# Replacements in a nanobody against an archaeal photosystem reaction center subunit H

The target is photosystem reaction center subunit H from Archaea: MIKMLDEISRFSNMQVYTNQGVQLGTVENVVLDVTNSKVDALYISGTNPILVEDSVNLNVPYRWIQAVGDIIILKYFPGKVALKKETEEKVEEE

The starting nanobody, numbered sequentially along its chain: EVQLVESGGGLVQPGGSLRLSCAASGRTFSIGFMGWFRQAPGQEREFVALIGWRSNGEDYSDSAKGRFTISRDNAKNTVYLQMNSLKPEDTGVYFCAANVPEDSAEFYWGQGTQVTVSS

Here is the predicted structure of the unmutated complex.
């Protein structure tokens, strides 16, 4: 089966890519849901201005992650994101 | 810099199998991972599988799990995608990708190989 455990520090500095293989940014930190003992989001910095207006930092919900290996691949990313919209957006299709 | 050349695409019936190959050349020592993406007509390119070049990690998209297997032969600088139980929705151009972290966060891409699954 796929690995079930990992260390939070391993995520630091991982490159993040969209499902299309476009570079999104680098993991700066991990956002935890302490109440439920789960990873809630990855905090992404150095974001690609093609994907993120003004290259603002984002929280990417952990449920959007398709693959975690030496890099992170997302299963979904909206085409362009303002910071406030990304943090509240839910994946509603695809 | 790294150059990637795919091969092994073709026409196959539903339920059939194909094995894709991607040969890397150039500064292959610096590759971090290699993988496969695909693009159907009128669709955006989508992730299929990846494998670490010097790690043992491999991962798959939801649509590939259980049917496709990625593997590598570092002596030949080649990555393979064994595709079994093919479906018409697997039809598309399959692109090999490589990450060389010392160069850029952007992937190096091959030219693609056509896979057609026709009933």
């Amino acid at each position: 089966m796929i690995k079930m455990l990992d260390e939070i520090s391993r995520f630091s500095n991982m490159q993040v890519y969209t499902n299309q293989g476009v570079q999104l940014g680098t993991v700066e930190n991990v956002v935890l849901d302490v109440t439920n003992s789960k990873v809630d989001a990855l905090y992404i910095s150095g974001t690609n201005p093609i994907l993120v207006e003004d290259s603002v930092n984002l929280n990417v919900p952990y449920r959007w992650i398709q693959a975690v290996g030496d890099i992170i691949i997302l299963k979904y990313f909206p085409g362009k994101v303002a910071l406030k919209k990304e943090t509240e957006e839910k994946v509603e299709e695809e | 810099e790294v150059q990637l050349v795919e091969s092994g695409g073709g026409l196959v019936q539903p339920g059939g199998s194909l094995r894709l190959s991607c040969a890397a050349s150039g500064r292959t020592f610096s590759i971090g991972f290699m993988g496969w993406f695909r693009q159907a007509p009128g669709q955006e390119r989508e992730f299929v599988a990846l494998i670490g070049w010097r790690s043992n990690g491999e991962d798959y998209s939801d649509s590939a799990k259980g049917r496709f297997t990625i593997s590598r032969d570092n002596a030949k600088n080649t990555v393979y995608l064994q595709m079994n139980s093919l479906k018409p929705e697997d039809t598309g151009v399959y692109f090999c990708a490589a990450n060389v972290p010392e160069d850029s966060a952007e992937f190096y891409w091959g030219q693609g190989t056509q896979v057609t699954v026709s009933s």

Nothing here has been assayed, so all structures and effects on binding are a model's predictions.

## Step 1: L50W+S55Y+F107S

With L50W+S55Y+F107S, predicted affinity decreases sharply from that of the starting design, our initial reference. In that design, the nanobody's CDR2 residues Leu50 and Ser55 respectively rest on target Ile73 and hydrogen-bond to target Asp70. Phe107 in CDR3 covers target Tyr17, Gly21 and Ile71. The variant cannot be placed reliably, and any of the replacements could be responsible.

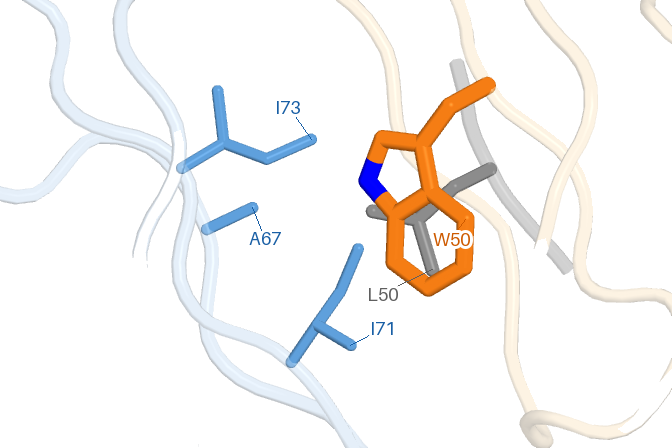
L50W near target Ala67, Ile71 and Ile73, with the old side chain gray, the new one orange and target residues blue. In every panel, a dashed line is a polar contact in that particular model; the text goes by what most predictions agree on, which may be fewer bonds.

## Step 2: G52S+D59Y+F107Y

G52S+D59Y+F107Y makes the modelled interaction much weaker. In the reference's CDR2, Gly52 only grazes target Asp70, while Asp59 lies against target Ala67 and hydrogen-bonds to the backbone of Val68. Losing that carboxylate may matter, as may adding a hydroxyl to Phe107, but no dependable complex emerges to show which.

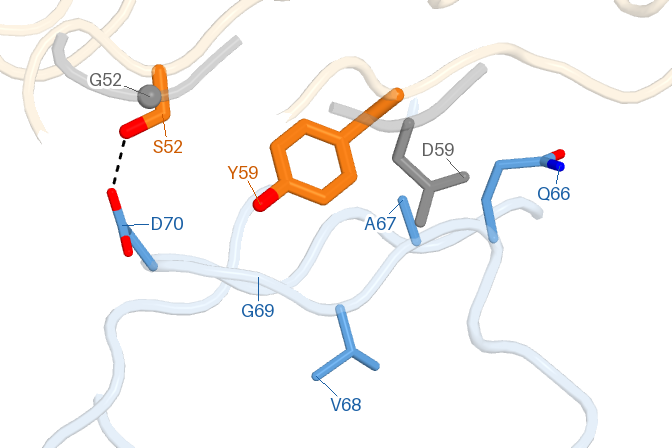
D59Y and G52S beside the target stretch from Gln66 to Asp70.

## Step 3: N99K

N99K leaves predicted affinity about the same. Asn99 in CDR3 hardly reaches target Tyr17, whereas the longer lysine lies against it. The extra contact brings no evident benefit, so the reference keeps asparagine.

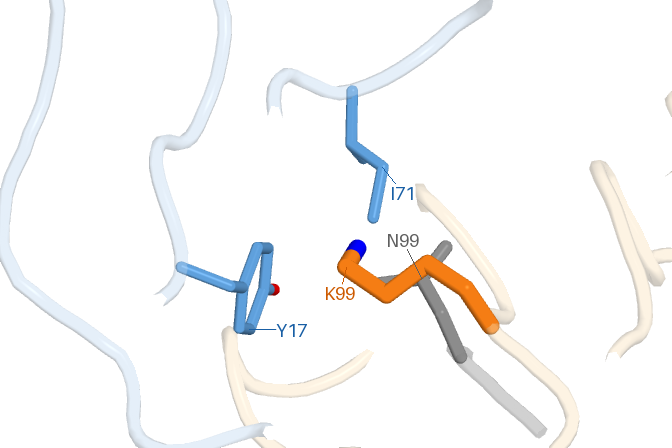
N99K with target Tyr17 and Ile71.

## Step 4: L50M

The modelled interaction is essentially unchanged by L50M. Methionine trades leucine's contact with target Ile73 for Gly69 and Ile71, and the backbone of the nanobody's Tyr60 gains a hydrogen bond to target Gln66. A flexible hydrophobic side chain of similar size seems an even exchange, and Leu50 stays.

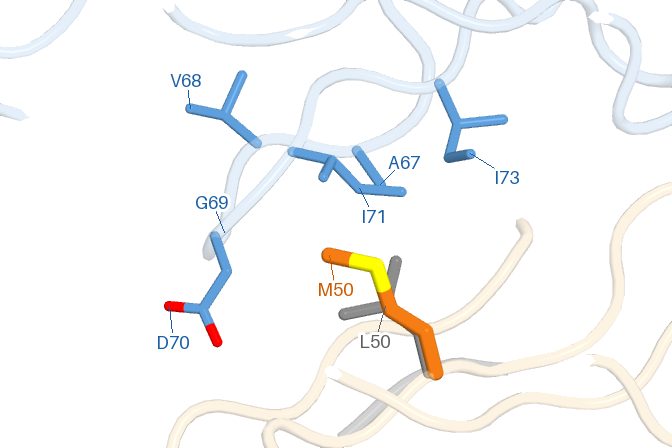
L50M among target Ala67, Gly69, Ile71 and Ile73.

## Step 5: A105L

After A105L, predicted affinity decreases steeply. Ala105 in CDR3 touches target Gln23 and uses its backbone to hydrogen-bond to target Tyr17. Leucine has the same backbone groups, yet the model finds no convincing way to dock it. The contacts do not explain this result.

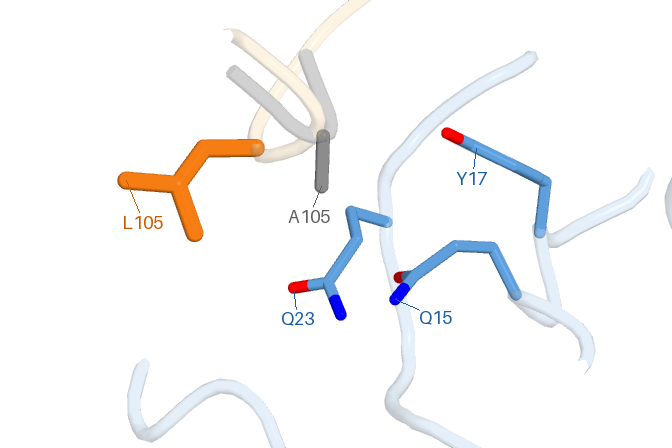
A105L laid onto the reference pose, near target Gln15, Tyr17 and Gln23.

## Step 6: F33Y

With F33Y, the modelled interaction gets stronger. Phe33 in CDR1 sits against target Ile71. Tyrosine keeps that contact, extends it to Asp70 and hydrogen-bonds to the Asp70 backbone. A polar group able to pair with this loop's main chain is the likely advantage.

Other contacts adjust too: the nanobody's Phe37 reaches target Asn19 and Ala105 reaches target Gln15, while the losses include Ser55's hydrogen bond to target Asp70. The F33Y design becomes the reference.

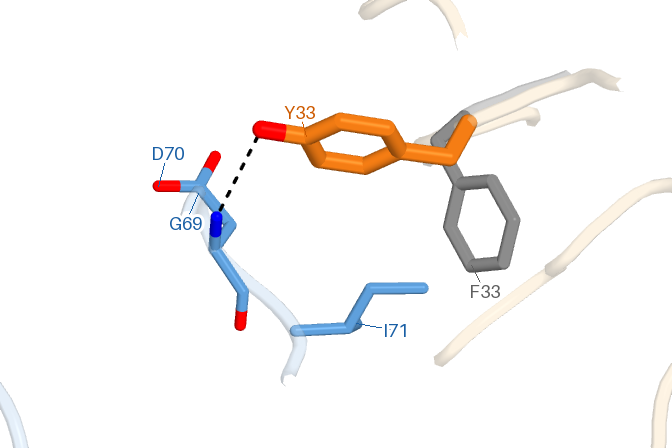
F33Y next to target Gly69, Asp70 and Ile71.

## Step 7: A105L+E106L+F107L

Predicted affinity decreases greatly with A105L+E106L+F107L. In the reference, this CDR3 stretch runs along target Gln15, Tyr17, Gly21 and Gln23, with Glu106 only brushing the surface. The run of leucines gives no trustworthy binding mode. A105L was already damaging alone, but the other replacements may contribute.

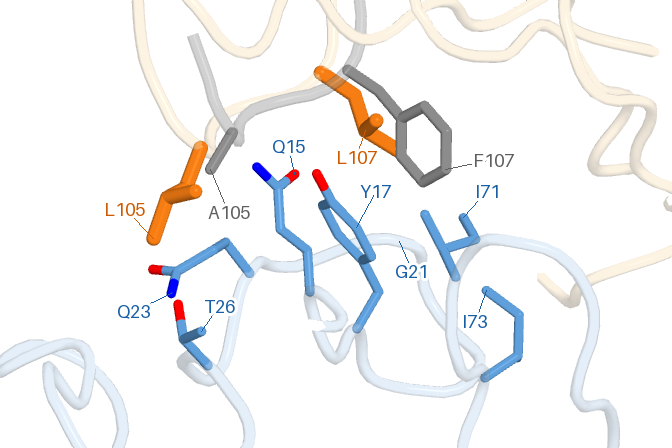
A105L and F107L near target Gln15, Tyr17, Gly21 and Gln23.

## Step 8: E58T+A105F+F107P

The modelled interaction gets far weaker under E58T+A105F+F107P, and the nanobody's placement becomes uncertain. Glu58 in CDR2 has no lasting target contact to lose. Proline at 107 removes the ring lying on target Tyr17 and Gly21, and it could distort the backbone near position 105's hydrogen bond to Tyr17. That is a plausible cause, though this step cannot isolate it.

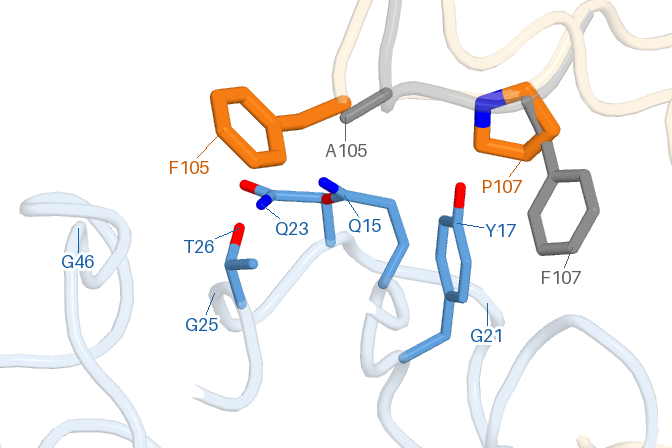
A105F and F107P laid onto the reference pose, by target Gln15, Tyr17, Gly21 and Gln23.

## Step 9: Y33M+L50P+D59P

Y33M+L50P+D59P brings a large decrease in predicted affinity. Met33 still touches target Ile71 but lacks tyrosine's hydrogen bond to the Asp70 backbone. Pro50 gives up target Ile71 and scarcely reaches Ala67, while Pro59 makes no steady contact.

The nanobody shifts on the target, and its Arg45 loses a hydrogen bond to the backbone of target Gln20. The prolines may also strain the nanobody's strands, so several causes are possible.

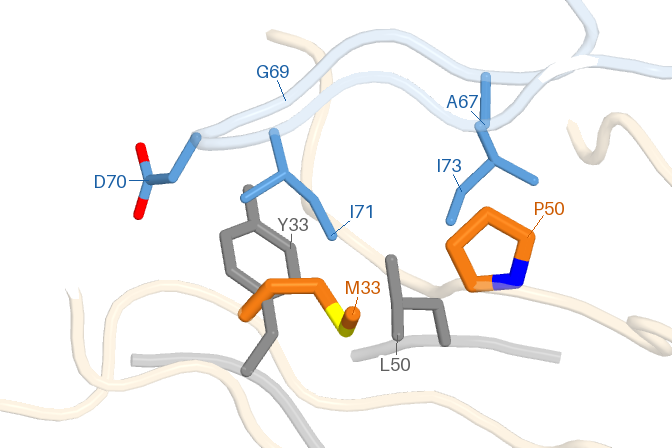
Y33M and L50P with target Ala67, Asp70, Ile71 and Ile73.

## Step 10: L50S+D59K+E106G

L50S+D59K+E106G leaves the modelled interaction much weaker, with no well-defined complex. Serine removes most of the hydrophobic side chain that meets target Ile71, lysine reverses the charge beside target Ala67, and glycine may loosen CDR3. Their separate effects are unknown.

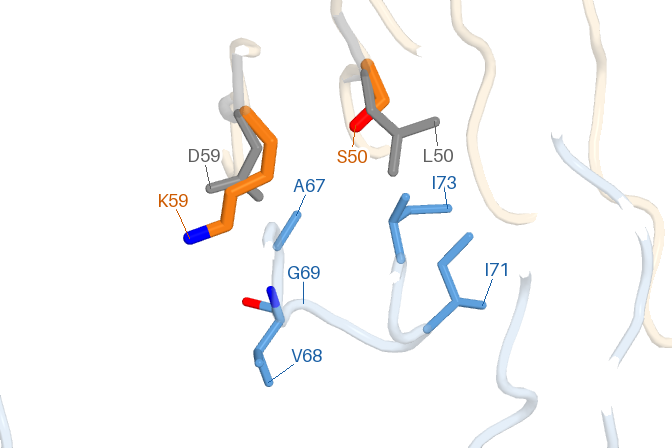
D59K and L50S laid onto the reference pose, near target Ala67, Val68, Ile71 and Ile73.

## Step 11: F107Q

On its own, F107Q causes predicted affinity to decrease sharply. Phe107 lays a nonpolar face on target Tyr17 and on Gly21, where the absence of a side chain leaves the backbone accessible. Glutamine's amide is probably a poor cover for this patch, and the model cannot settle on an arrangement.

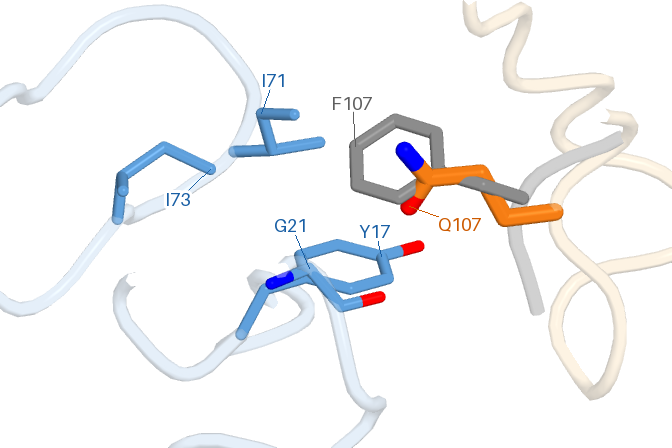
F107Q laid onto the reference pose, with target Tyr17, Gly21, Ile71 and Ile73.

## Step 12: F107E

The modelled interaction gets far weaker with F107E, again without a reliable placement. Covering target Tyr17 and Gly21 with glutamate would mean stripping water from a charged group. Since neutral glutamine also fares badly, polarity is a likelier problem than charge alone.

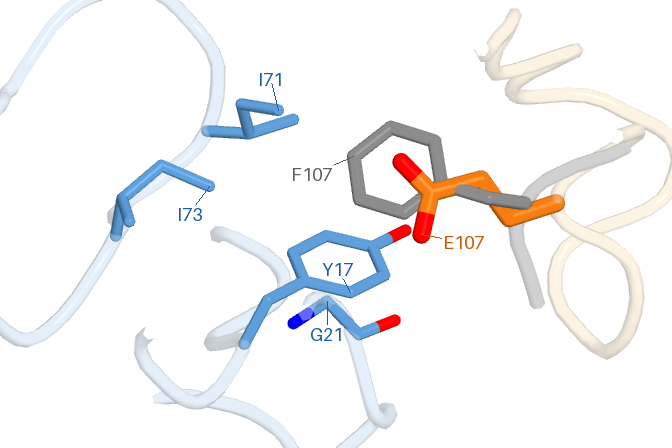
F107E laid onto the reference pose, facing target Tyr17 and Gly21.

## Step 13: F107L

Predicted affinity decreases with F107L, though less severely than with glutamine or glutamate. Leucine preserves the contacts with target Tyr17 and Gly21, and the nanobody's Phe47 regains target Ala67. Hydrophobic character appears sufficient to hold the complex together, although phenylalanine's broader face may fit better in this background. The reference keeps Phe107.

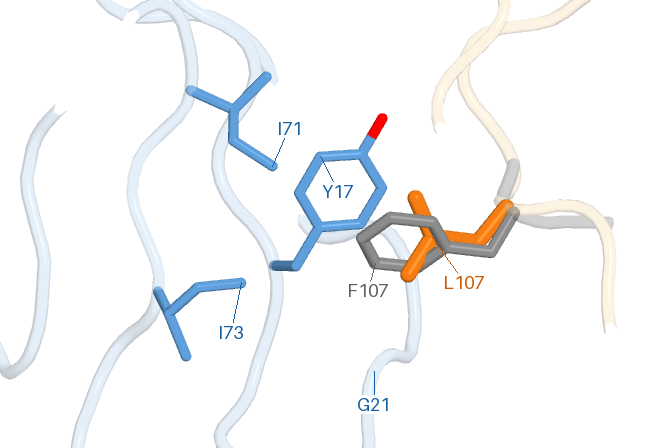
F107L with target Tyr17, Gly21, Ile71 and Ile73.

## Step 14: F107H

F107H makes the modelled interaction considerably weaker and leaves the docking unresolved. Histidine offers target Tyr17 and Gly21 a flat ring, but a smaller, more polar one. Comparison with leucine suggests that being nonpolar matters more here than being aromatic.

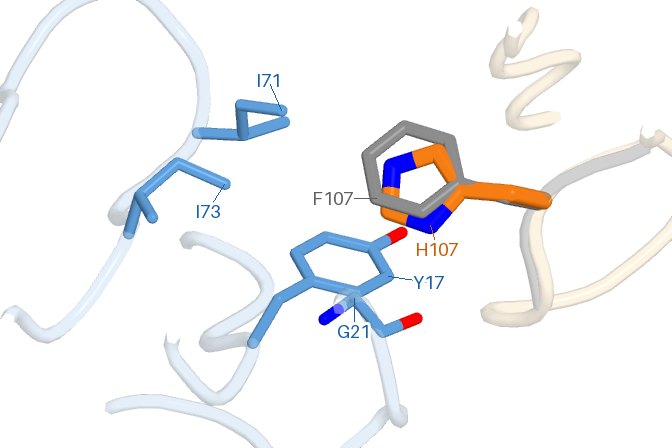
F107H laid onto the reference pose, near target Tyr17 and Gly21.

## Step 15: A105F

With A105F, predicted affinity increases. Phenylalanine has the same partners as alanine, touching target Gln15 and Gln23 while its backbone hydrogen-bonds to Tyr17. The ring may cover the glutamines more fully.

Size alone therefore seems unlikely to explain the A105L result, although that was obtained before Tyr33 was present. The design with Tyr33 and Phe105 is now the reference.

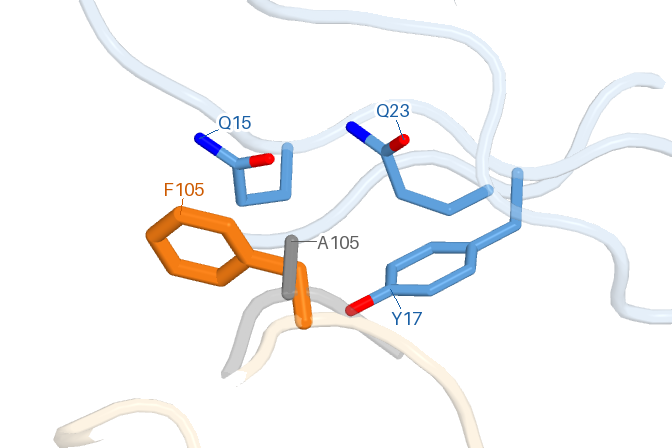
A105F beside target Gln15, Tyr17 and Gln23.

## Step 16: G32F+E106K+F107Q

Under G32F+E106K+F107Q, the modelled interaction gets much weaker and no credible complex forms. Gly32 in CDR1 has no persistent target contact, and Glu106 just skims target Gln23. F107Q removes the nonpolar cover from target Tyr17 and Gly21 and was harmful alone, so this step says little about its companions.

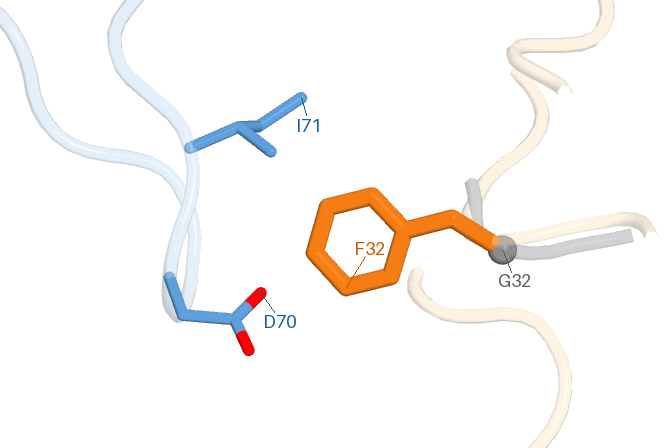
G32F laid onto the reference pose, near target Asp70 and Ile71.

## Step 17: E106K

E106K alone produces a steep decrease in predicted affinity. The variant cannot be positioned with confidence, and Glu106's marginal contact with target Gln23 does not explain why. Reversing the charge might disturb the conformation of CDR3, but that is conjecture.

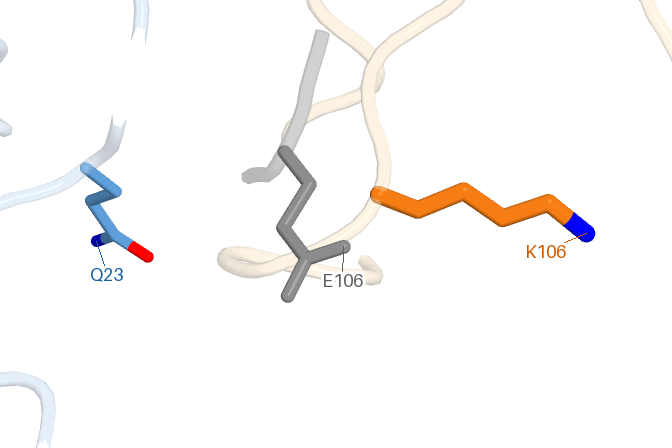
E106K with target Gln23.

## Step 18: Y33D+F105D+F107L

The modelled interaction gets stronger with Y33D+F105D+F107L. In this reference, Tyr33 touches target Val68 and Ile71 and hydrogen-bonds to both the side chain and backbone of Asp70. Asp33 instead lies along Gly69, Asp70 and Ile71, bonding to the backbone of the latter two. A carboxylate is well suited to backbone NH groups, which may offset the nearby negative charge of target Asp70.

Asp105 retains the contacts with target Gln15, Gln23 and Tyr17, and Leu107 still covers target Tyr17 and Gly21. The nanobody's Phe47 gains a backbone hydrogen bond to target Asn19, Leu50 moves from target Ile73 to Ile71, and Glu44 loses its hydrogen bond to target Gln20.

F107L was unfavorable alone in an earlier background, so either the other replacements outweigh it or its effect depends on them. All three carry forward into the new reference.

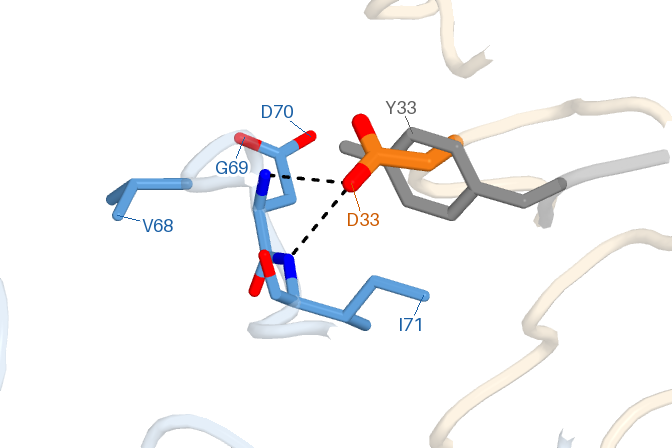
Y33D along target Val68, Gly69, Asp70 and Ile71.

## Step 19: D59T

Predicted affinity decreases heavily with D59T. Threonine still meets target Ala67 but loses aspartate's hydrogen bond to the Val68 backbone. The nanobody's Phe37 also leaves target Gln20 and Gly21, and Asp33 leaves Gly69. New backbone hydrogen bonds from its Trp53 and Arg54 to target Asp70 do not compensate. Asp59 probably helps hold the whole interface in register, and it stays.

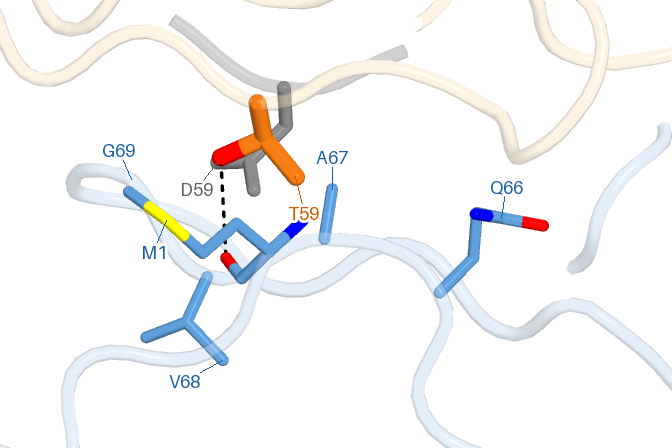
D59T near target Gln66, Ala67, Val68 and Gly69.

## The final design

The best design overall comes from step 18 and differs from the start by F33D+A105D+F107L. Its predicted affinity is far higher, and its interface is modelled with confidence.

Its sequence is: EVQLVESGGGLVQPGGSLRLSCAASGRTFSIGDMGWFRQAPGQEREFVALIGWRSNGEDYSDSAKGRFTISRDNAKNTVYLQMNSLKPEDTGVYFCAANVPEDSDELYWGQGTQVTVSS

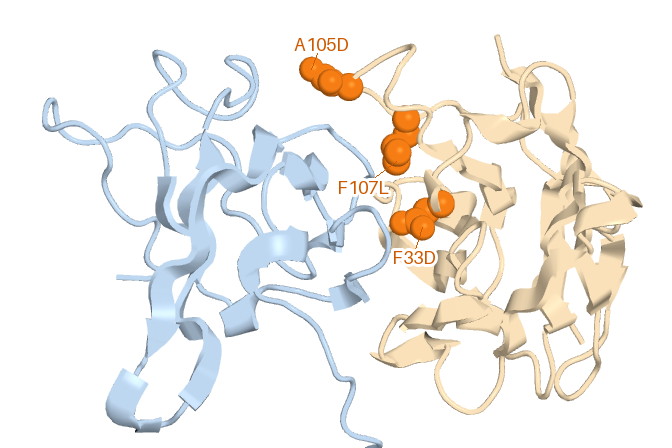
The final complex, with the target pale blue, the nanobody pale orange and side chains that differ from the start as orange spheres.

## What this target wants from a binder

The predictions favor polar groups that pair with the target's backbone from Val68 to Ile71. At nanobody position 33, tyrosine improves on phenylalanine, and aspartate appears in the best combination. At 59, aspartate is preferred for its bond to target Val68. Position 50 suits a medium-sized hydrophobic residue, leucine or methionine, near target Ala67, Ile71 and Ile73.

Over target Tyr17 and Gly21, the predictions favor a nonpolar residue at 107: phenylalanine, or leucine alongside Asp33 and Asp105. Position 105 keeps its backbone bond to target Tyr17 with alanine, phenylalanine or aspartate, so it follows no simple side-chain rule.

The nanobody's framework also carries much of the modelled interface. Phe37, Glu44, Arg45, Phe47 and Trp109 gather around the target's loop from Asn19 to Gly21, with Phe47 also reaching Gln66, Ala67 and Ile73. None was replaced, so their preferences are untested.

The predictions argue against glutamine, glutamate or histidine at 107, threonine at 59, leucine at 105 and lysine at 106. The last is a reminder that a residue with almost no target contact can still matter greatly.